User: What are the target and the starting binder?

Advisor: The target is the hydrogenase expression/formation protein HypC from Methanosarcinaceae: MCIAIPGKISKIIDENKAEVDFGGVFRDVNLDLLGGASEINVGDHVLVHVGYAISVITEEEARLTAEAFEELLAANEEFDREIEDLKTESREVGA

The binder is a nanobody, numbered sequentially rather than by an antibody scheme: QVQLQESGGGLVQPGGSLRLSCAASGTSSDSFLMGWYRQAPGKERELVASIFGEDIAAYAESVEGRFTISRDNVKNTLYLQMNSLKPEDTAMYYCRDFGSHSWGQGTQVTVSS

Backbone model:
Amino acid sequence: MCIAIPGKISKIIDENKAEVDFGGVFRDVNLDLLGGASEINVGDHVLVHVGYAISVITEEEARLTAEAFEELLAANEEFDREIEDLKTESREVGA
Amino acid sequence: QVQLQESGGGLVQPGGSLRLSCAASGTSSDSFLMGWYRQAPGKERELVASIFGEDIAAYAESVEGRFTISRDNVKNTLYLQMNSLKPEDTAMYYCRDFGSHSWGQGTQVTVSS
Repeated sequence: MCIAIPGKISKIIDENKAEVDFGGVFRDVNLDLLGGASEINVGDHVLVHVGYAISVITEEEARLTAEAFEELLAANEEFDREIEDLKTESREVGA
Repeated sequence: QVQLQESGGGLVQPGGSLRLSCAASGTSSDSFLMGWYRQAPGKERELVASIFGEDIAAYAESVEGRFTISRDNVKNTLYLQMNSLKPEDTAMYYCRDFGSHSWGQGTQVTVSS
């Protein structure tokens, strides 16, 4: 399963491509699934899935979606930390 | 305001499966984003899966490949299919509607031999 990431249109490159700001990381994004650039403006928020903008969203929707992704990232960091602690604990016991 | 009711929890052995449901009622909603959280004893509540619309899902690494979130907008019901359950999955599970900031009361999942 792939994730959808909210971003903000920073520049319209051509009919089928825009530059999208993902919190300071800029990537080119395909607009074909939205029907091209005619339905968007610089400053609009979009959901991006596998390099394609799939939906124009409101600023509130973008914030809530980003919040959900940050919460998933926090869960992933805690999981990674637990795994690393187990590795350290095992190494120390074995010594 | 949206009201959420979870069900489907229970006691299951490691490796087993459960399917959680979250029925939404109240104000008709264009909920665009929903999720499942869990809270184990002594831990903070954590998001384990979210879904945008009906088909764009994201998962915590601890559950990816084992859990599947889905929803049925006709029935206004959110689902979590949990397979290959582990003792570490033991927790109270809650659904959330992000747009309305609504939570359910939770359903307990216990994975124990």

User: Where does it sit?

Advisor: Mostly along the target's helical stretch from Glu61 to Glu82. The nanobody's CDR1 and CDR3 cover the early part, its framework meets Glu71 and residues beyond, and CDR2 reaches target Ala4, Leu47 and Ile54. All structures and outcomes here are computed, and none is measured. Each round is compared with the template, the best design so far.

User: What does binder Ile56 to Leu do? That CDR2 residue rests on target Ala4 and Ile54.

Advisor: It scores level with the template, which stays. Leucine keeps Ile54 and loses Ala4, apparently an even trade between similar hydrophobic side chains.

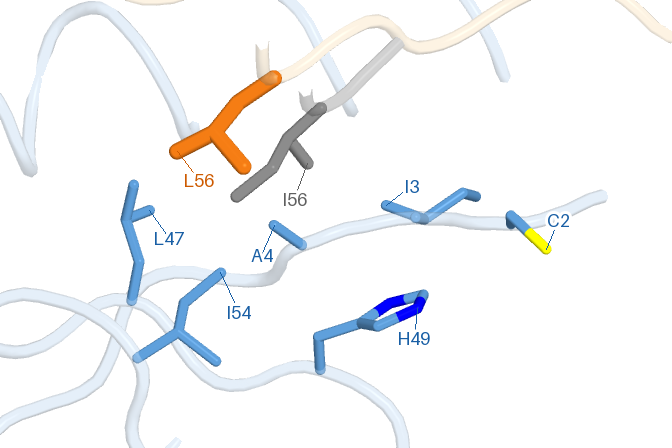
Ile56 to Leu near target Ala4 and Ile54, with the old side chain gray, the new one orange and target residues blue. In every panel, a dashed line is a polar contact in that particular model; the discussion ignores those that don't recur across predictions.

User: And Ala58 to Val, also in CDR2, where alanine grazes target Ile3 and Leu72?

Advisor: That scores below the template and is dropped. No reliable pose emerges, so the cause is uncertain, though a branched side chain may fit awkwardly.

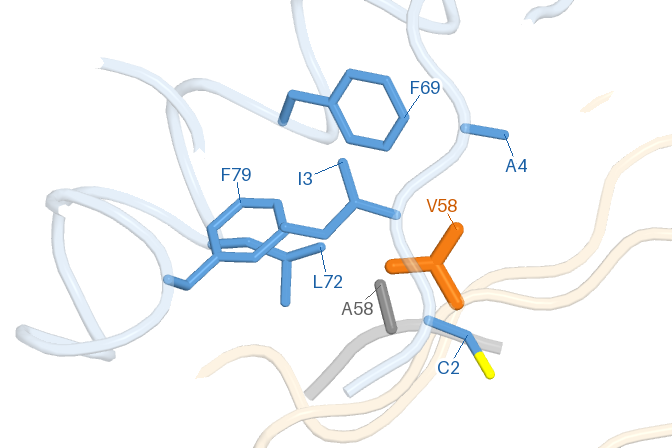
Ala58 to Val near target Ile3 and Leu72.

User: Suppose Ile56, on target Ala4 and Ile54, goes to Thr.

Advisor: The variant scores below the template, so isoleucine stays. Its placement is uncertain; a smaller, polar residue probably suits this greasy patch less well.

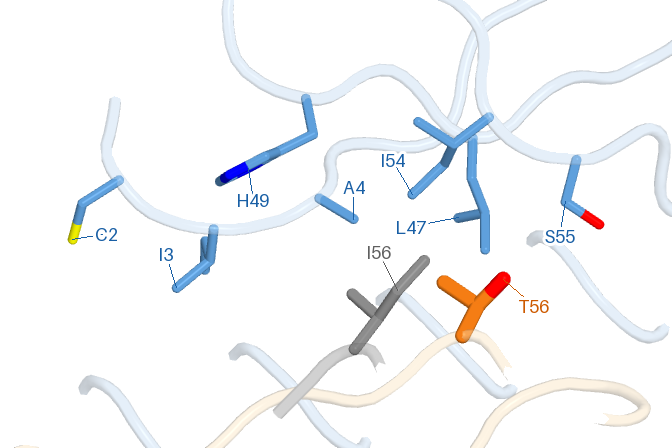
Ile56 to Thr near target Ala4 and Ile54.

User: What about His101 to Asp in CDR3? The histidine has no lasting contact with the target.

Advisor: It scores above the template and replaces it. Aspartate makes no lasting contact either, so the interface doesn't explain the gain.

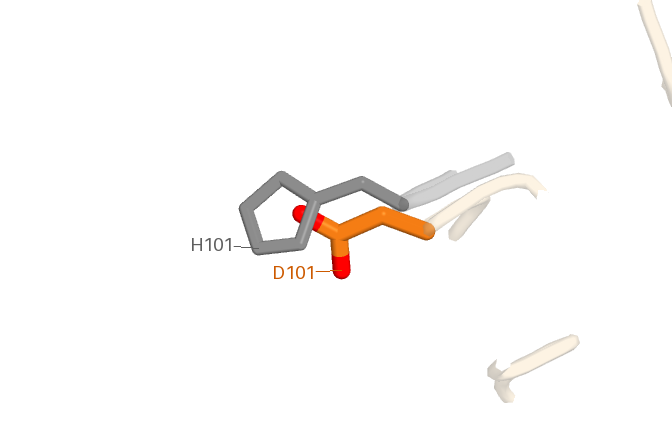
His101 to Asp, with no target residue close enough to draw.

User: In CDR1, Phe32 lies against target Glu61 and Leu64, and Leu33 against Thr65. What if Phe32 goes to Lys and Leu33 to Tyr?

Advisor: Together they score far below the template and are discarded. The complex has no dependable pose. Disrupted hydrophobic packing is plausible, but this round cannot separate the mutations.

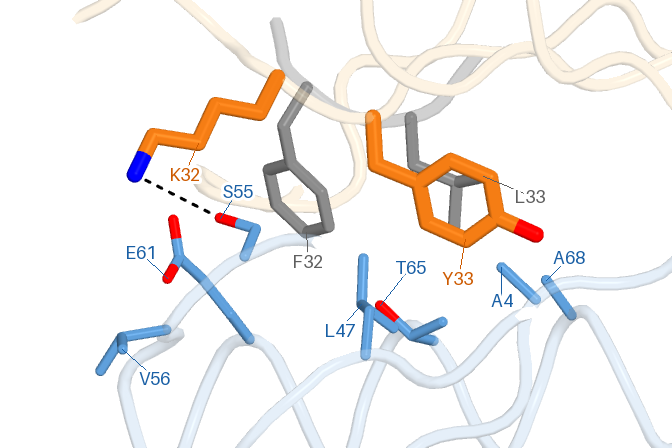
Phe32 to Lys and Leu33 to Tyr near target Glu61 and Thr65.

User: How about Gly53 to Asp in CDR2 with Gly99 to Tyr in CDR3? Gly53 has no steady partner, and Gly99 brushes target Leu64.

Advisor: The pair scores below the template, so both glycines remain. Tyr99 reaches target Glu60 and Leu64, while Asp53 finds no partner. Extra negative charge may be unwelcome near this acidic helix, though the tyrosine could equally be responsible.

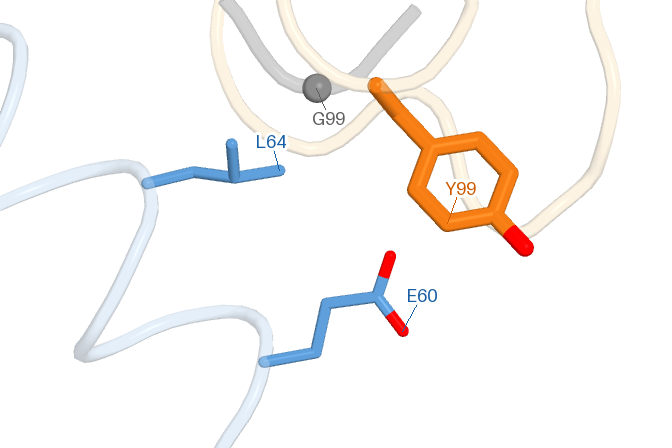
Gly99 to Tyr near target Glu60 and Leu64.

User: From those same glycines, what about Gly53 to Arg and Gly99 to Val?

Advisor: This version scores above the template, and both mutations carry forward. Arg53 forms a salt bridge with target Glu61 and a hydrogen bond to Ser55. Val99 only skims Leu64, and binder Phe52 gains Thr65. Charge pairing is a likely contributor, but neither mutation is tested alone.

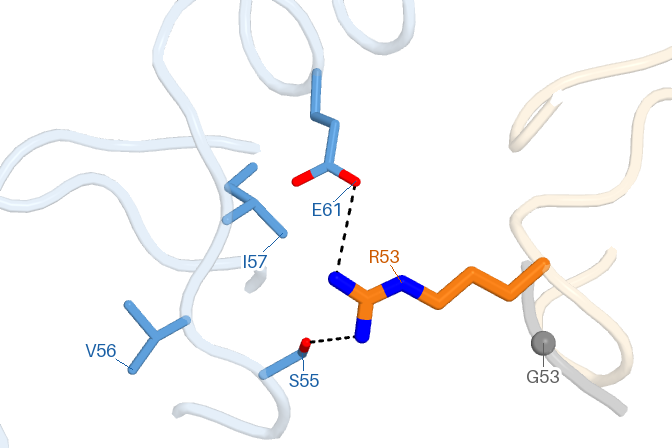
Gly53 to Arg near target Ser55 and Glu61.

User: Phe32 now touches target Glu60, Glu61 and Leu64, and Leu33 touches Leu64 and Thr65. What of Phe32 to Val with Leu33 to Ile?

Advisor: They score far below the template and are set aside. Val32 retains only Glu61, Ile33 only Leu64, and binder Phe52 loses Thr65. CDR3 gains some packing, but hydrophobicity without the original size and shape seems insufficient in CDR1.

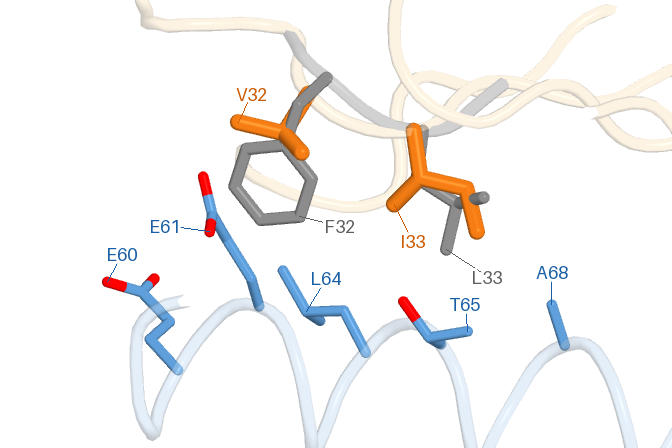
Phe32 to Val and Leu33 to Ile near target Glu61, Leu64 and Thr65.

User: In CDR2, Ser50 barely reaches target Ala68 and Leu72, and Ala58 sits on Ile3. What happens with Ser50 to Ile and Ala58 to Asp?

Advisor: The result scores above the template and takes its place. Ile50 nestles against target Ala68, Phe69 and Leu72. Asp58 hydrogen-bonds to the backbone of Cys2 and Ile3, and contacts Met1, Phe69 and Leu72. Binder Phe32 shifts from Leu64 to target Leu47 and Ile57. Covering the hydrophobic helix face and holding the target's N-terminus could both help.

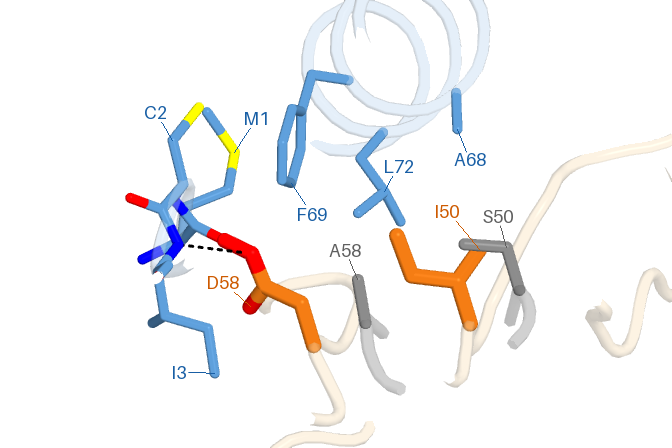
Ser50 to Ile and Ala58 to Asp near target Cys2, Ile3, Phe69 and Leu72.

User: Ile56 now lies on target Ile3 and His49. What does Ile56 to Phe do?

Advisor: Phenylalanine scores far below the template and is not kept. It sits on Ala4 and Ile54 instead, while binder Phe32 loses target Leu47 and Ile57. The ring may be too bulky, nudging the whole nanobody.

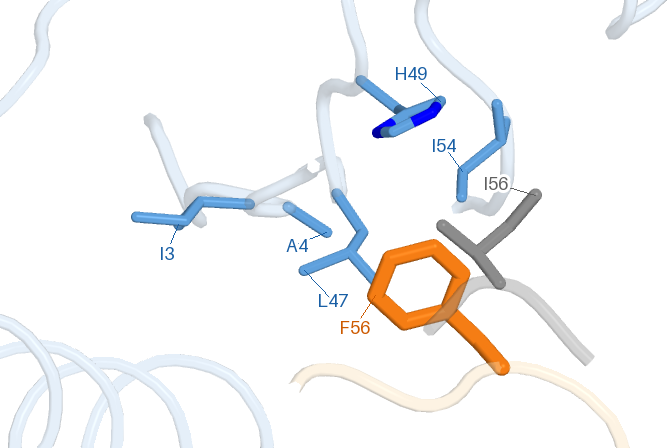
Ile56 to Phe near target Ile3, Ala4, His49 and Ile54.

User: Take Phe32 to Asn with Arg53 to Lys. Phe32 covers target Leu47, Ile57 and Glu61, and Arg53 pairs with that glutamate.

Advisor: That combination scores far below the template, which stands. Asn32 hydrogen-bonds to Glu61 but gives up the hydrophobic contacts. Lys53 leaves the salt bridge for target Ser55 and the Val56 backbone, and binder Ile50 loses Phe69 and Leu72. Either mutation could be the cause.

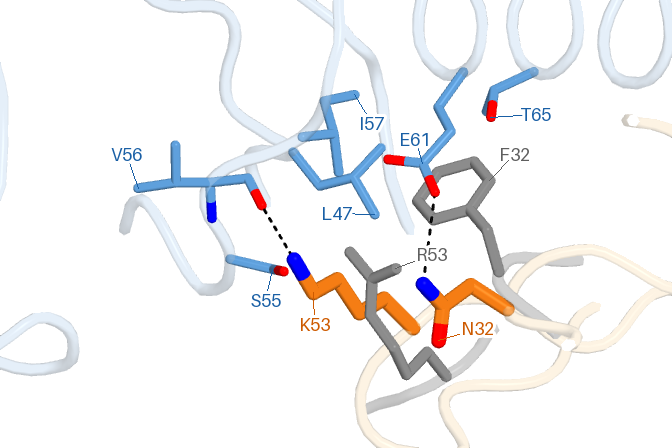
Phe32 to Asn and Arg53 to Lys near target Leu47, Val56 and Glu61.

User: What about Ile56 to Leu on this template, where isoleucine touches target Ile3 and His49?

Advisor: This time it scores above the template and is adopted. Leucine keeps both partners and adds Ile54, while binder Phe52 gains Ile3 and Phe98 gains Leu64. The mutation was neutral earlier, so its value seems to depend on the changes made since.

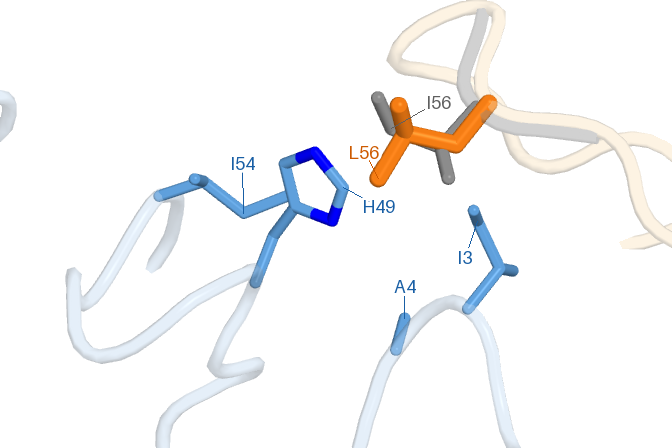
Ile56 to Leu near target Ile3, His49 and Ile54.

User: And Phe32 to Tyr with Ala57 to Gly? Phe32 still covers target Leu47, Ile57 and Glu61; Ala57, in CDR2, grazes Ile3.

Advisor: The two score far below the template, and neither is retained. Tyr32 sits on Glu61 and Leu64, Gly57 has no steady contact, and binder Phe52 loses Ile3 and Ala4. The hydroxyl may fit poorly in the hydrophobic patch, or glycine may loosen CDR2.

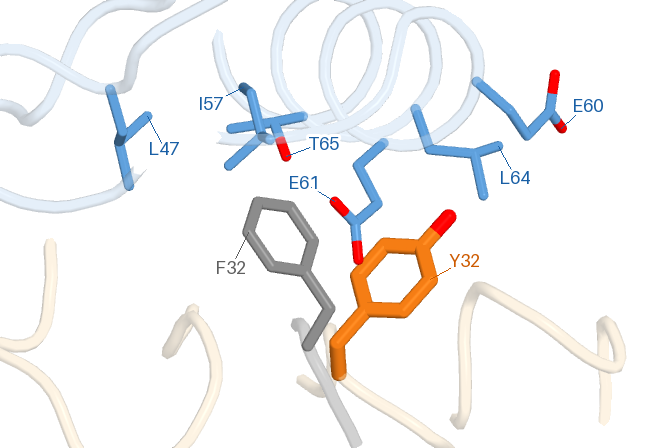
Phe32 to Tyr near target Leu47, Ile57, Glu61 and Leu64.

User: Asp58 bonds to the target's Ile3 backbone and touches Phe69 and Leu72. What if it goes to Thr while Phe32, with the same partners as before, goes to Val?

Advisor: The template stays, as this scores far below it. Thr58 keeps only Leu72, Val32 only Glu61, and binder Arg96 loses its salt bridge to target Glu67. Two anchors appear to weaken together, so their shares are unclear.

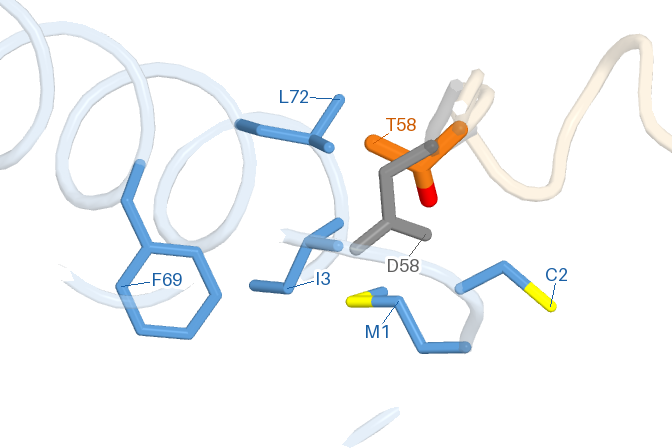
Asp58 to Thr near target Ile3, Phe69 and Leu72.

User: Phe52 in CDR2 contacts target Ile3, Ala4, Leu47, Thr65 and Phe69. How does Phe52 to Gln fare?

Advisor: It scores about even with the template, so phenylalanine stays. Glutamine keeps Ile3 and Ala4 and hydrogen-bonds to the Ala4 backbone. That bond may offset the lost packing and the loss of binder Asp58's bond to Ile3.

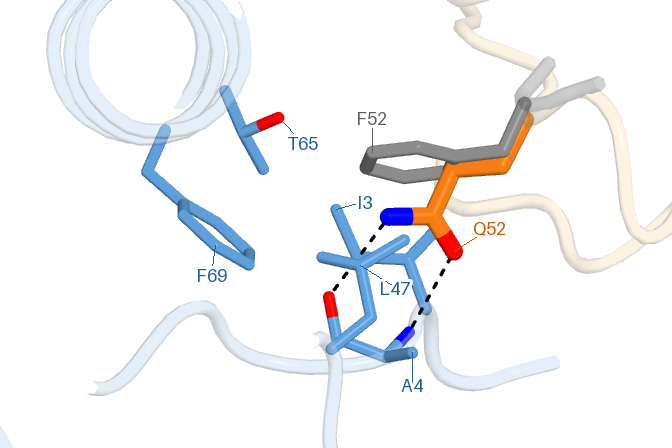
Phe52 to Gln near target Ile3, Ala4 and Phe69.

User: What about taking that same Phe52 to Ser, plus Leu33, which rests on target Leu64, to Asp?

Advisor: This scores far below the template and is abandoned. No trustworthy pose results. Serine may be too short to bond as glutamine does, and aspartate would put charge against a hydrophobic residue on an acidic helix.

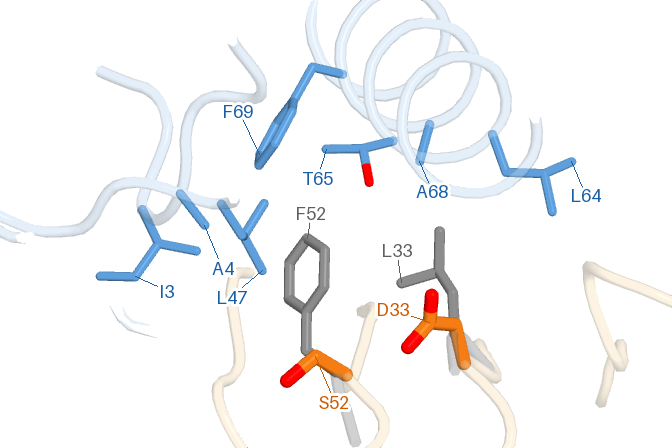
Phe52 to Ser and Leu33 to Asp, laid onto the template's pose near target Ala4, Leu64 and Phe69.

User: And Phe32 to Thr alone, at its spot on target Leu47, Ile57 and Glu61?

Advisor: Threonine scores far below the template, so Phe32 remains. Only a hydrogen bond to Glu61 is left, and binder Phe52 loses target Ile3 and Leu47. This isolates position 32 and suggests that its ring supports neighboring contacts too.

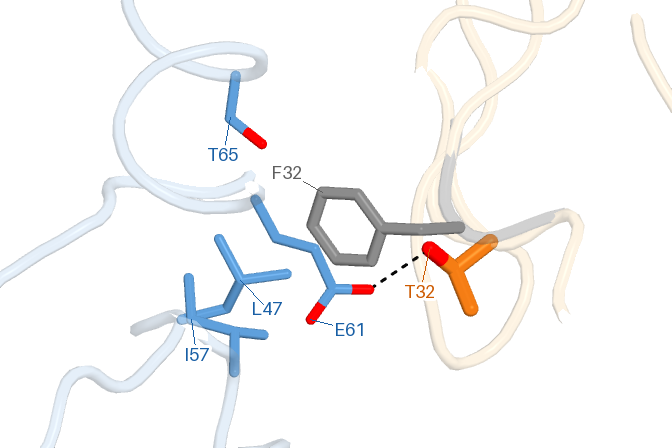
Phe32 to Thr near target Leu47, Ile57 and Glu61.

User: What does Asp58 to Trp do, given aspartate's backbone bond to target Ile3 and its contacts with Phe69 and Leu72?

Advisor: It scores below the template and is passed over. Tryptophan spreads across target Met1, Ile3, Ala4, His49 and Phe69 and bonds to the Cys2 backbone, but binder Phe52 loses Ile3 and Ala4. Its bulk probably displaces useful packing.

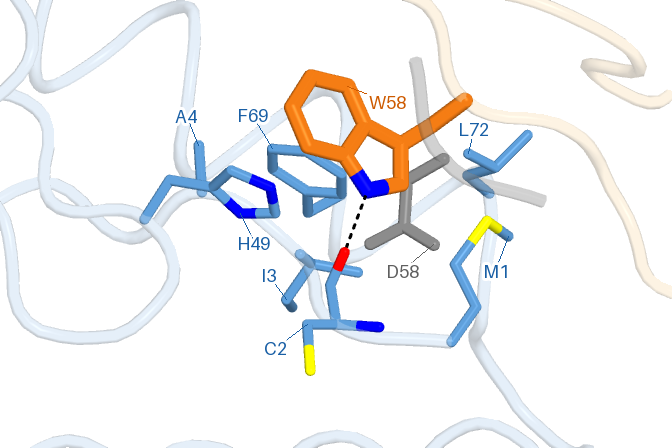
Asp58 to Trp near target Cys2, Ile3, Ala4 and Phe69.

User: And Leu33, on target Leu64, to Tyr by itself?

Advisor: That mutation scores far below the template, which is unchanged. The pose becomes unreliable, perhaps because the larger ring cannot fit against the helix. It could alone account for the earlier drop alongside Lys32.

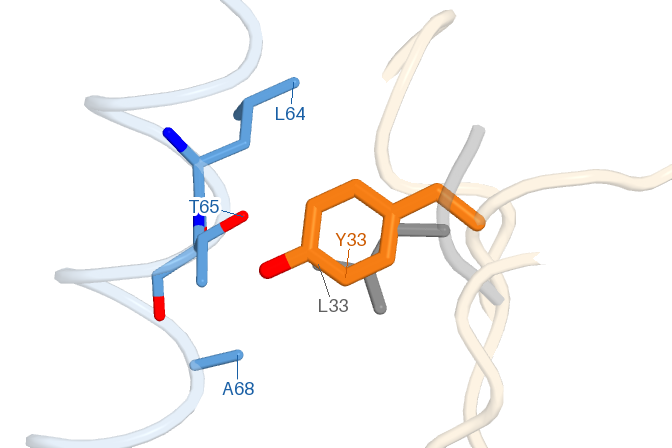
Leu33 to Tyr, laid onto the template's pose near target Leu64, Thr65 and Ala68.

User: Which design is best overall?

Advisor: The current template, with Ile50, Arg53, Leu56, Asp58, Val99 and Asp101. It scores far above the start, with a confidently predicted interface: QVQLQESGGGLVQPGGSLRLSCAASGTSSDSFLMGWYRQAPGKERELVAIIFREDLADYAESVEGRFTISRDNVKNTLYLQMNSLKPEDTAMYYCRDFVSDSWGQGTQVTVSS

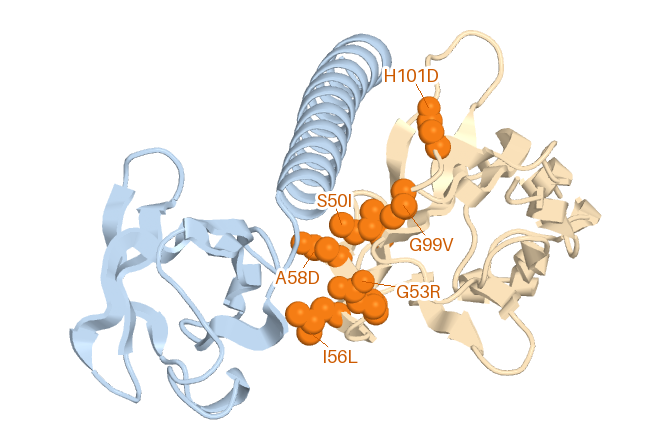
The final complex, with the target pale blue, the binder pale orange and the changed side chains as orange spheres.

User: What does this target want from a binder?

Advisor: The predictions favor hydrophobic side chains of closely matched shape: binder Phe32 on target Leu47 and Ile57, Leu33 on Leu64, and Leu56 on Ile3, His49 and Ile54. Position 52 accepts phenylalanine or a backbone-bonding glutamine.

They also favor Ile50 on the helix face with Asp58 at the target's N-terminal backbone, and Arg53 opposite target Glu61 with Val99, each supported only as a pair. Asp101 is favored without a visible contact.

Binder Tyr37, Lys43 and Arg96 meet the target's glutamates, while binder Leu47 and Phe98 cover Ala68, though none is varied here. The predictions argue against shrinking Phe32, placing aromatic bulk at binder positions 33, 56 or 58, and using Thr at 56 or Val at 58.